Fitting a nanobody to an archaeal acetyltransferase

How does a binder cover a surface that mixes oily side chains with charged ones? This site on an archaeal GCN5-related N-acetyltransferase presents leucines, methionines and aromatic rings alongside glutamates. Burying the oily groups is generally favorable, while burying a charge costs energy unless it finds a partner.

The target sequence: MTLLKAERKDAAEISAMSCRMMHETYDGLLPGGAEETEYYCGRFATREAYEAMFDDHYVFWYIRDGDETVGFCAARVEGTMFQINKM

The starting binder, a 120-residue nanobody: QVQLVESGGGLVQAGGSLRLSCAASGFSVKDNLMAWYRQAPGKQRELVAAILMRGPLQYADFVKGRFTISRGNAKNTVYLQMNSLSVEDTAVYYCATFIPILPGIPEAYWGQGTQVTVSS

Predicted starting complex, target first:
Amino acid sequence: MTLLKAERKDAAEISAMSCRMMHETYDGLLPGGAEETEYYCGRFATREAYEAMFDDHYVFWYIRDGDETVGFCAARVEGTMFQINKM
Amino acid sequence: QVQLVESGGGLVQAGGSLRLSCAASGFSVKDNLMAWYRQAPGKQRELVAAILMRGPLQYADFVKGRFTISRGNAKNTVYLQMNSLSVEDTAVYYCATFIPILPGIPEAYWGQGTQVTVSS
């Protein structure tokens, strides 16, 4: 597996990928099912939310397995601190 | 840090009532989805009741009007009033929430559970 650096213009694709993974994980668990999952997506995992993260010192990478993107990860740089978040 | 602590379980006769409480810390119950689940021995954990982030209350079909979920926002607590209990309601009851944490998916947080035992 390899990492491919993502750019701010990729925020819509990252949002779509995040929402697809939320549906896969939570449609059978989250109360309200797919409609509630979609509400989380439309409120929290929007293109605009990910754009704001790029503007707030987050760096994103696609996780590649051959020609397939299988996920993404992110890290936030805060002065001398490095914070890692991944999906 | 997010923490959920259930209380109010115990032994009760069939036809009786119990009120479960879920004290939350590290987040506000009024701003988040809150739910009760239960798990009986040998069975999968199942939804009992929820207050959806979209607004509606949701109850499992087996509740049949017997249970009521509610919030005490001043106490940052969620309740489950359970009436007309039967042996089939015997289970460990869990409070849960699902909190969005970008860039990831919402994280599920669970309490330790409280045992409800209904005797005939």

Numbering runs sequentially along each chain, without an antibody scheme, and CDR1 to CDR3 are the nanobody's binding loops. Every structure here is modelled, and every binding effect is predicted from those models rather than measured. Each round makes one or more swaps in the parent, the best design so far.

Round 1. If the binder carried Leu52His in CDR2, would its binding get stronger? Prediction: No, it would weaken. The leucine lies against target Pro31, Gly32 and Glu36, whereas the histidine variant yields no reliable bound structure. A polar ring may suit this spot less well than an aliphatic side chain. The parent stays.

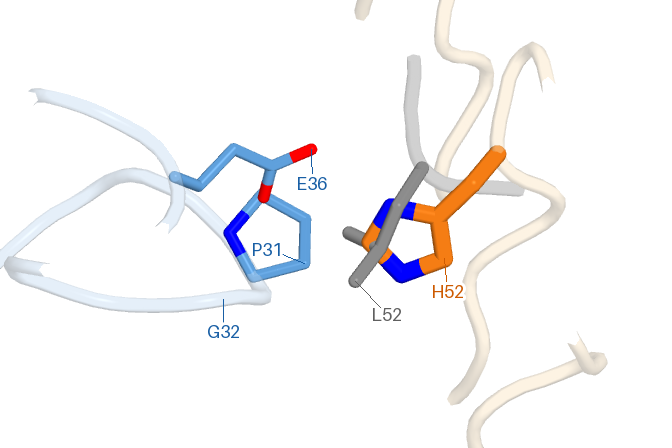
Leu52His beside target Pro31, Gly32 and Glu36, with the old side chain gray, the new one orange and target residues blue. Each close-up shows one of several predicted models, with close polar atoms joined by dashes; the text follows the consensus of the predictions, so the two can differ.

Round 2. How would binding shift with Pro100Ala, Leu102Ile and Pro103Ser in CDR3? Prediction: It would probably not shift. Ala100 keeps target Phe44 but loses Tyr40. Ile102 and Ser103 only graze the target, and the backbone hydrogen bond to its Tyr50 disappears. Binder Leu33 picks up target Tyr40, but the contacts hardly explain such tolerance. We keep the parent.

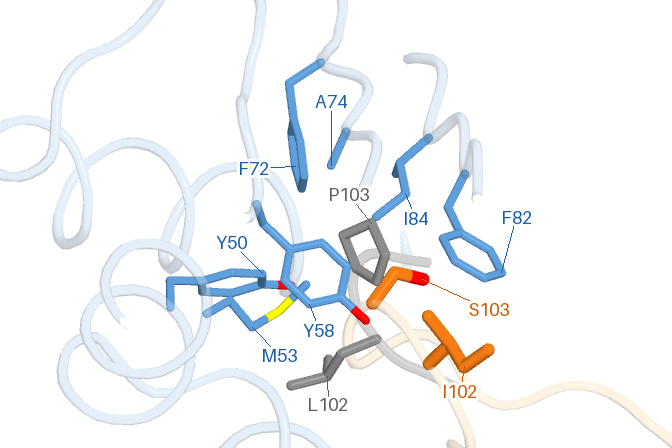
Pro103Ser and Leu102Ile near target Tyr50, Met53 and Tyr58.

Round 3. Any binding penalty from Pro56Asn in CDR2? Prediction: None; it's a large bonus. Neither residue touches the target steadily. Nearby, binder Met53 gains packing against target Glu36, and binder Arg54 loses packing against target Glu35. These small shifts leave the gain unexplained, though removing proline's backbone constraint may let the loop settle better. This becomes the parent.

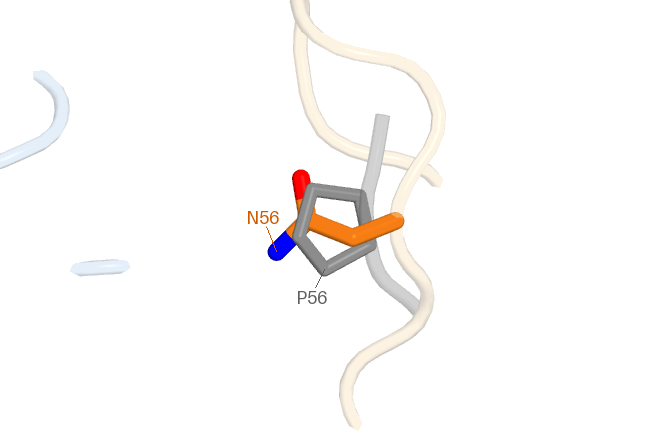
Pro56Asn, with no target residue close enough to draw.

Round 4. Is binding gained or reduced with Leu33Ser in CDR1? Prediction: Greatly reduced. Leucine covers target Leu30, Pro31 and Glu36, and the serine variant cannot be placed with confidence. Serine is presumably too short and polar to cover this largely oily patch. We keep leucine.

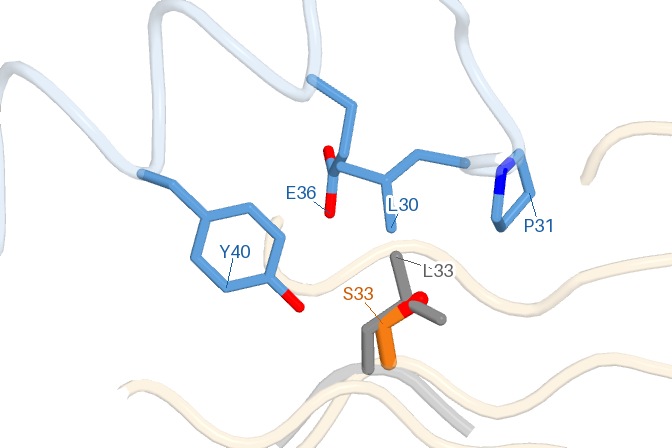
Leu33Ser with target Leu30, Pro31, Glu36 and Tyr40.

Round 5. Is Leu52Tyr harmful or helpful? Prediction: Very harmful, apparently. Leucine's fit against target Pro31 and Glu36 gives way to an uncertain binding arrangement. Two different rings have now fared badly here, suggesting that shape or polarity matters more than added surface. The parent stands.

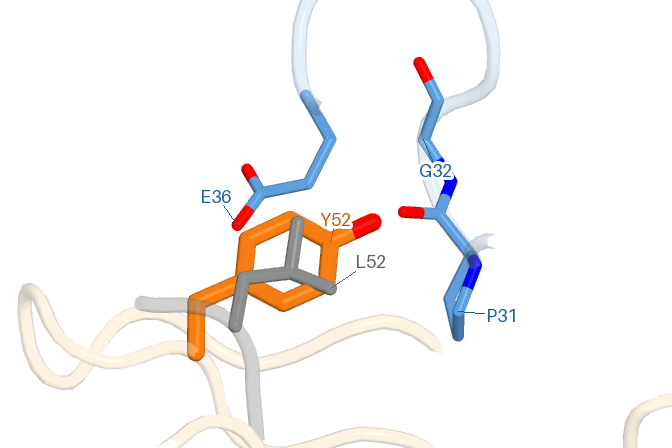
Leu52Tyr beside target Pro31, Gly32 and Glu36.

Round 6. If the binder carried Arg54Tyr, Pro100Thr and Leu102Phe, would binding get stronger? Prediction: No, it would weaken sharply. Tyr54 retains target Tyr39 but cannot replace arginine's salt bridges to Glu35 and Glu36. Thr100 loses target Tyr40, and Phe102 leaves target Ala45, Tyr50 and Met53 for Gln83. Lost charge pairing is a plausible cause, although no swap is isolated. None carries forward.

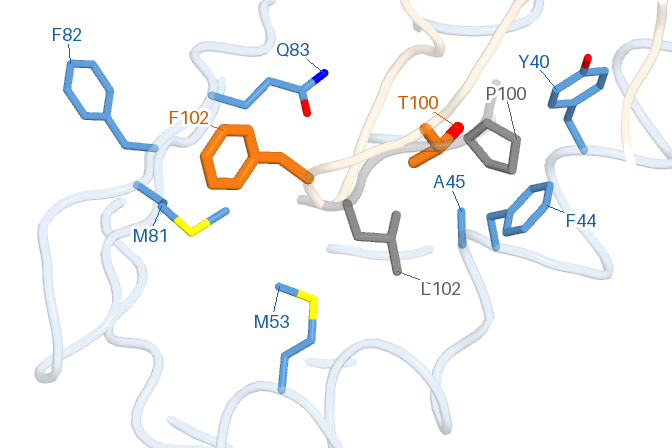
Leu102Phe and Pro100Thr among target Tyr40, Phe44, Met53 and Gln83.

Round 7. How would binding shift with Leu52Tyr, Phe98Val and Ile105Ser? Prediction: It would likely weaken a great deal. In the parent's CDR3, Phe98 spans target Tyr26, Leu29, Leu30 and Pro31, while Ile105 lies along the target helix bearing Met22 and Tyr26. The variant gives no dependable complex. Shrinking both side chains may hurt, but Leu52Tyr alone is already damaging. The parent remains.

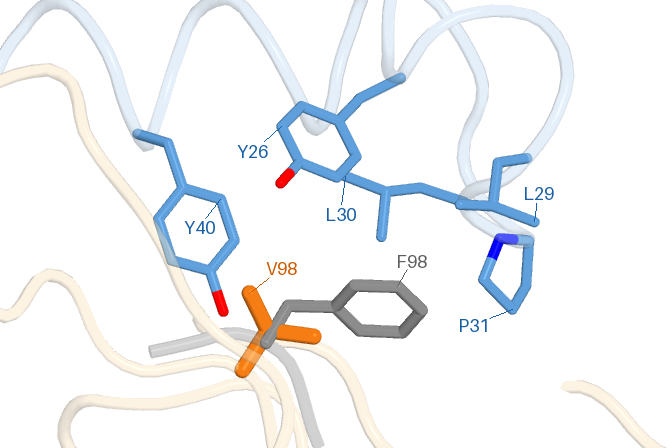
Phe98Val with target Tyr26, Leu29, Leu30, Pro31 and Tyr40.

Round 8. Any binding penalty from Met53Leu, Gln58Ser and Pro106Arg? Prediction: Yes, a penalty. Leu53 no longer reaches target Phe44, and Ser58 loses glutamine's hydrogen bond to the backbone of target Gly32. Arg106 keeps target Tyr40 but gives up Met22 and Tyr26. Shorter reach and a charge among oily groups could both contribute, and we discard the set.

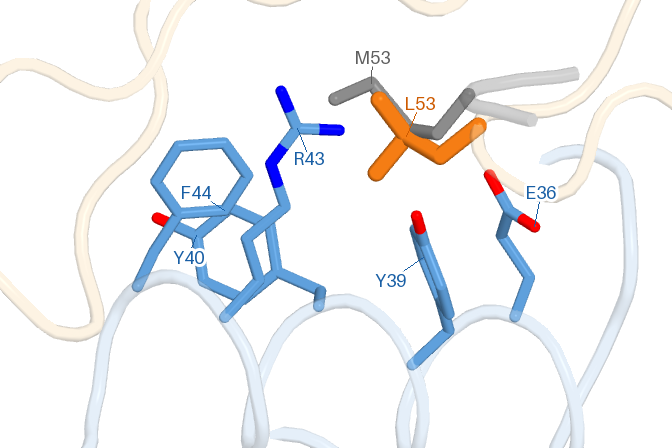
Met53Leu near target Glu36, Tyr39, Tyr40 and Phe44.

Round 9. Is binding gained or reduced with Met53Tyr, Phe98Glu and Pro100Leu? Prediction: Reduced, by a lot. Binder Met53 and Pro100 both rest on target Tyr40 and Phe44 in the parent; the variant has no trustworthy placement. A carboxylate facing the target's leucines looks costly, though the two bulkier replacements might also crowd the interface. The parent is unchanged.

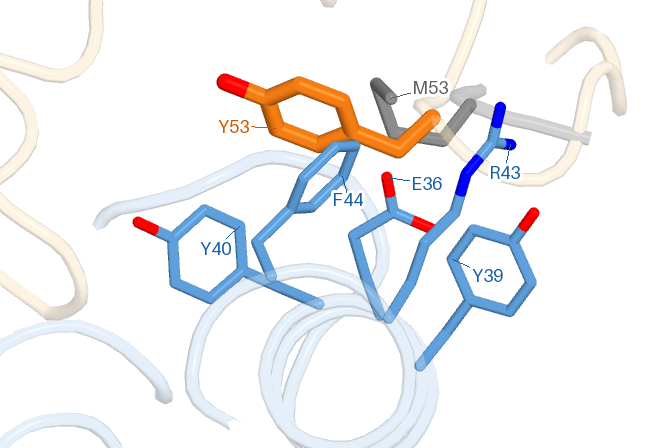
Met53Tyr near target Glu36, Tyr39, Tyr40 and Phe44.

Round 10. Are Phe98Tyr, Leu102Trp and Pro103Met harmful or helpful? Prediction: Helpful, apparently. Tyr98 keeps target Leu30 and Pro31 but releases Tyr26 and Leu29. Trp102 moves to target Tyr58, Gln83 and Asn85. Met103 preserves the backbone hydrogen bond to target Tyr50 and adds packing with Tyr50, Phe72 and Asn85. Broader coverage may explain the gain, and all three swaps enter the new parent.

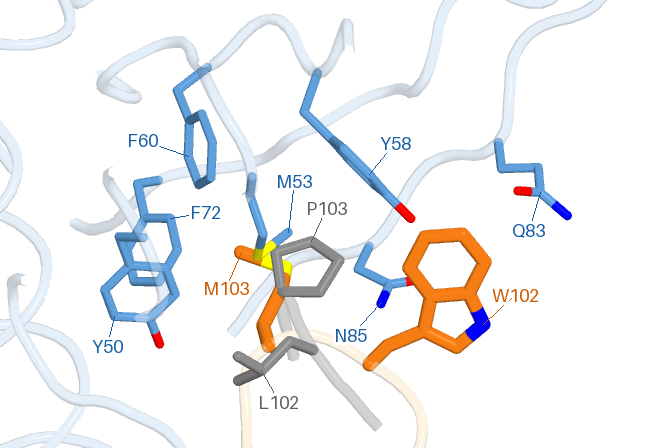
Pro103Met and Leu102Trp among target Tyr50, Tyr58, Phe72, Gln83 and Asn85.

Round 11. If the binder carried Pro106Leu, would binding get stronger? Prediction: No, it would stay about the same. Leucine keeps proline's contacts with target Met22, Tyr26 and Tyr40 and adds Leu30. Meanwhile, binder Met103 loses target Phe60, and binder Ile105 loses target Tyr26. Gains and losses perhaps cancel, and the parent stays.

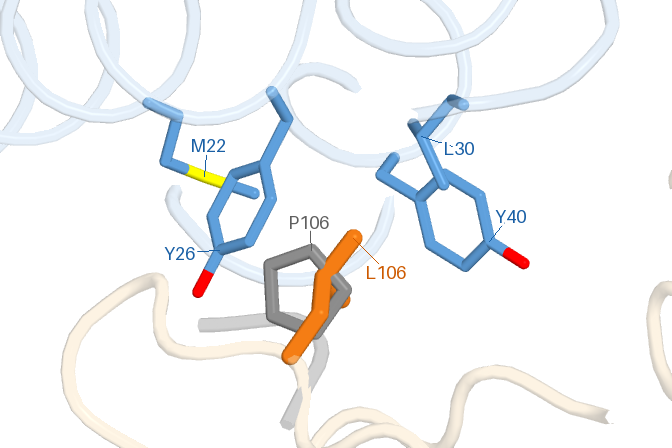
Pro106Leu with target Met22, Tyr26, Leu30 and Tyr40.

Round 12. How would binding shift with Tyr98Ile, Trp102Tyr and Met103Tyr? Prediction: It would likely weaken severely. Ile98 trades target Pro31 for Tyr26 and Tyr40 packing, Tyr102 merely brushes the surface, and binder Pro100 loses target Tyr40. Tyr103 forms new hydrogen bonds with target Gln83, yet these seemingly cannot offset the disturbed packing. We keep the parent.

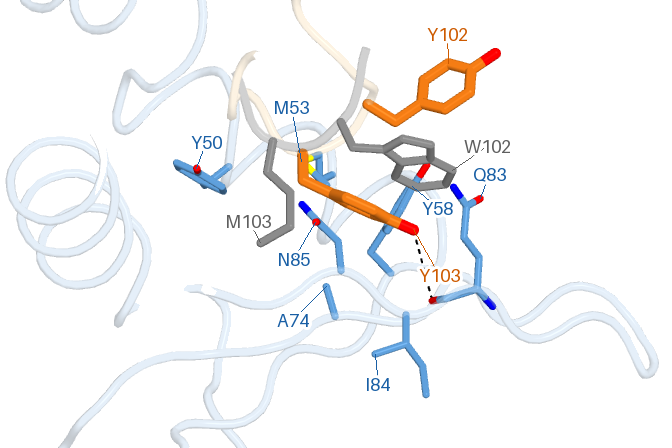
Met103Tyr and Trp102Tyr near target Tyr50, Met53, Tyr58 and Gln83.

Round 13. Any binding penalty from Leu52Tyr, Ile105Ser and Pro106Leu? Prediction: Yes, a heavy one. Tyr52 adds a hydrogen bond to the backbone of target Gly32, and Leu106 reaches target Leu30, but Ser105 scarcely meets target Tyr26 and binder Tyr98 loses target Pro31. The earlier single swaps cast suspicion on Tyr52 more than Leu106, leaving serine's share unknown. The parent holds.

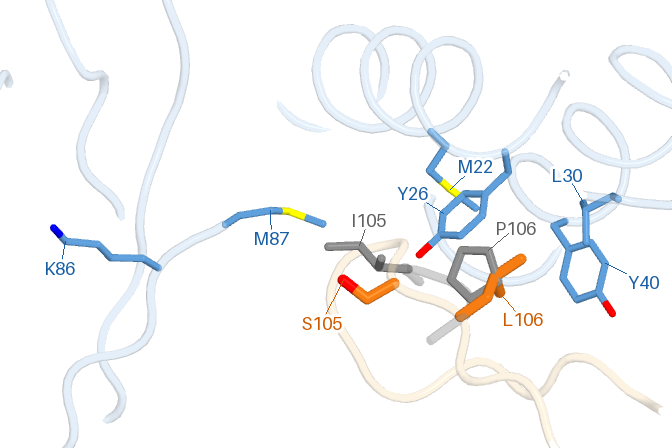
Pro106Leu and Ile105Ser beside target Met22, Tyr26, Leu30 and Tyr40.

Round 14. Is binding gained or reduced with Tyr98Phe, Trp102Pro and Met103Gly? Prediction: Reduced. Phe98 recovers target Tyr26 and Leu29. Pro102 and Gly103 form backbone hydrogen bonds to target Gln83 and Asn85, but their predecessors' packing and the bond to target Tyr50 vanish. Those losses, perhaps with glycine's flexibility, may outweigh the recovery. Nothing carries forward.

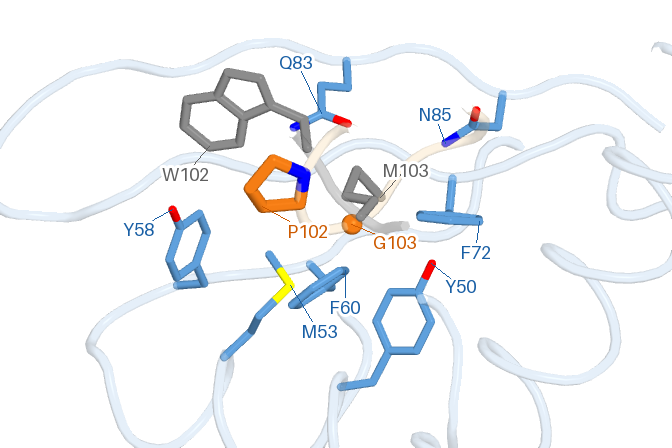
Met103Gly and Trp102Pro among target Tyr50, Tyr58, Gln83 and Asn85.

Round 15. Are Trp102Leu, Met103Pro and Pro106Leu harmful or helpful? Prediction: Helpful, apparently. Leu102 makes only glancing contact, but Pro103 nestles against target Ala49, Tyr50 and Met53, with backbone hydrogen bonds to Tyr50 and Gln83. Leu106 adds target Leu30, and binder Tyr98 trades target Pro31 for a hydrogen bond to the Leu29 backbone. Since Pro106Leu alone is neutral, the gain probably needs one or both accompanying swaps. This becomes the parent.

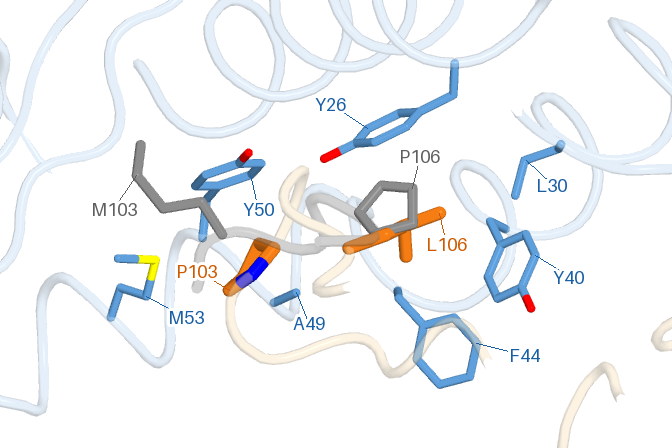
Met103Pro and Pro106Leu with target Tyr26, Leu30, Ala49, Tyr50 and Met53.

Round 16. If the binder carried Tyr98His, Leu102Phe and Leu106Arg, would binding get stronger? Prediction: No, it would weaken greatly. His98 loses the hydrogen bonds to target Leu29 and Tyr40. Arg106 abandons target Met22, Leu30 and the backbone bond to Tyr26. Phe102 gains packing with target Met53 and Tyr58 and a backbone bond to Tyr40, seemingly too little to compensate. The parent stays.

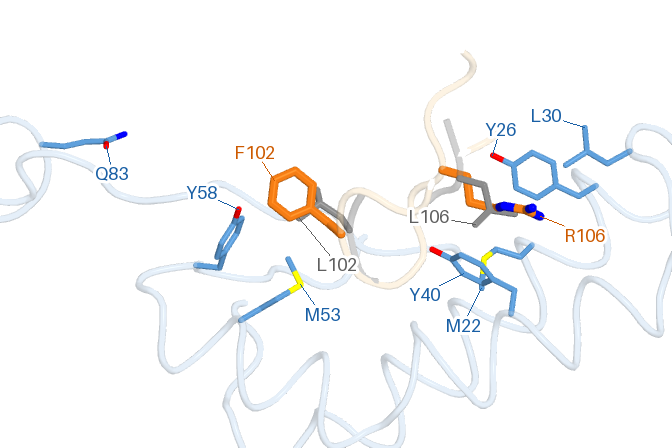
Leu102Phe and Leu106Arg near target Met22, Tyr26, Tyr40, Met53 and Tyr58.

The best design overall comes from round 15 and is predicted to bind far better than the start, with a confidently modelled interface. Positions 102 and 103 are back to their original residues, leaving Pro56Asn, Phe98Tyr and Pro106Leu as the net swaps.

Its sequence: QVQLVESGGGLVQAGGSLRLSCAASGFSVKDNLMAWYRQAPGKQRELVAAILMRGNLQYADFVKGRFTISRGNAKNTVYLQMNSLSVEDTAVYYCATYIPILPGILEAYWGQGTQVTVSS

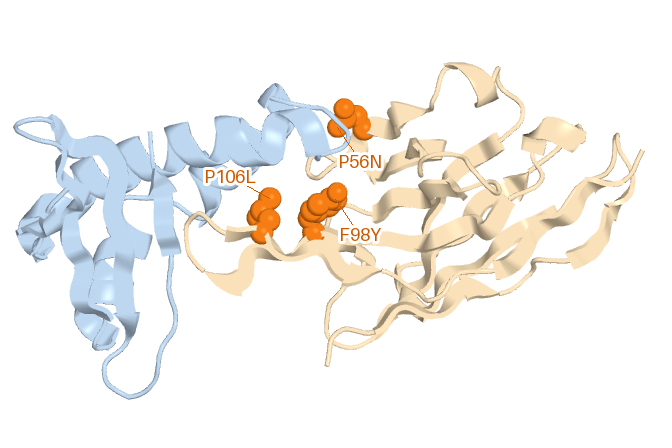
The whole final complex, with the target pale blue, the binder pale orange and side chains that differ from the start as orange spheres.

So what does this target want? The predictions favor oily coverage around its Leu30 and Pro31, supplied by binder leucines at 33 and 52 and phenylalanine or tyrosine at 98. They also favor asparagine over proline at binder position 56, away from direct contact. The preferred designs retain binder Met53 and Pro100 against target Tyr40 and Phe44, positive Arg54 beside the target's glutamates, Gln58 reaching its backbone, and hydrophobic Ile105, although these positions are only tested in combination.

In CDR3, the predictions favor proline or methionine at 103, with a backbone hydrogen bond to target Tyr50, and proline or leucine at 106, against target Met22 and Tyr26. The choice at 102 appears to depend on its neighbors. They argue directly against serine at binder position 33 and histidine or tyrosine at 52 and, less certainly, against charge at 98 or 106 and against sacrificing packing just to add hydrogen bonds.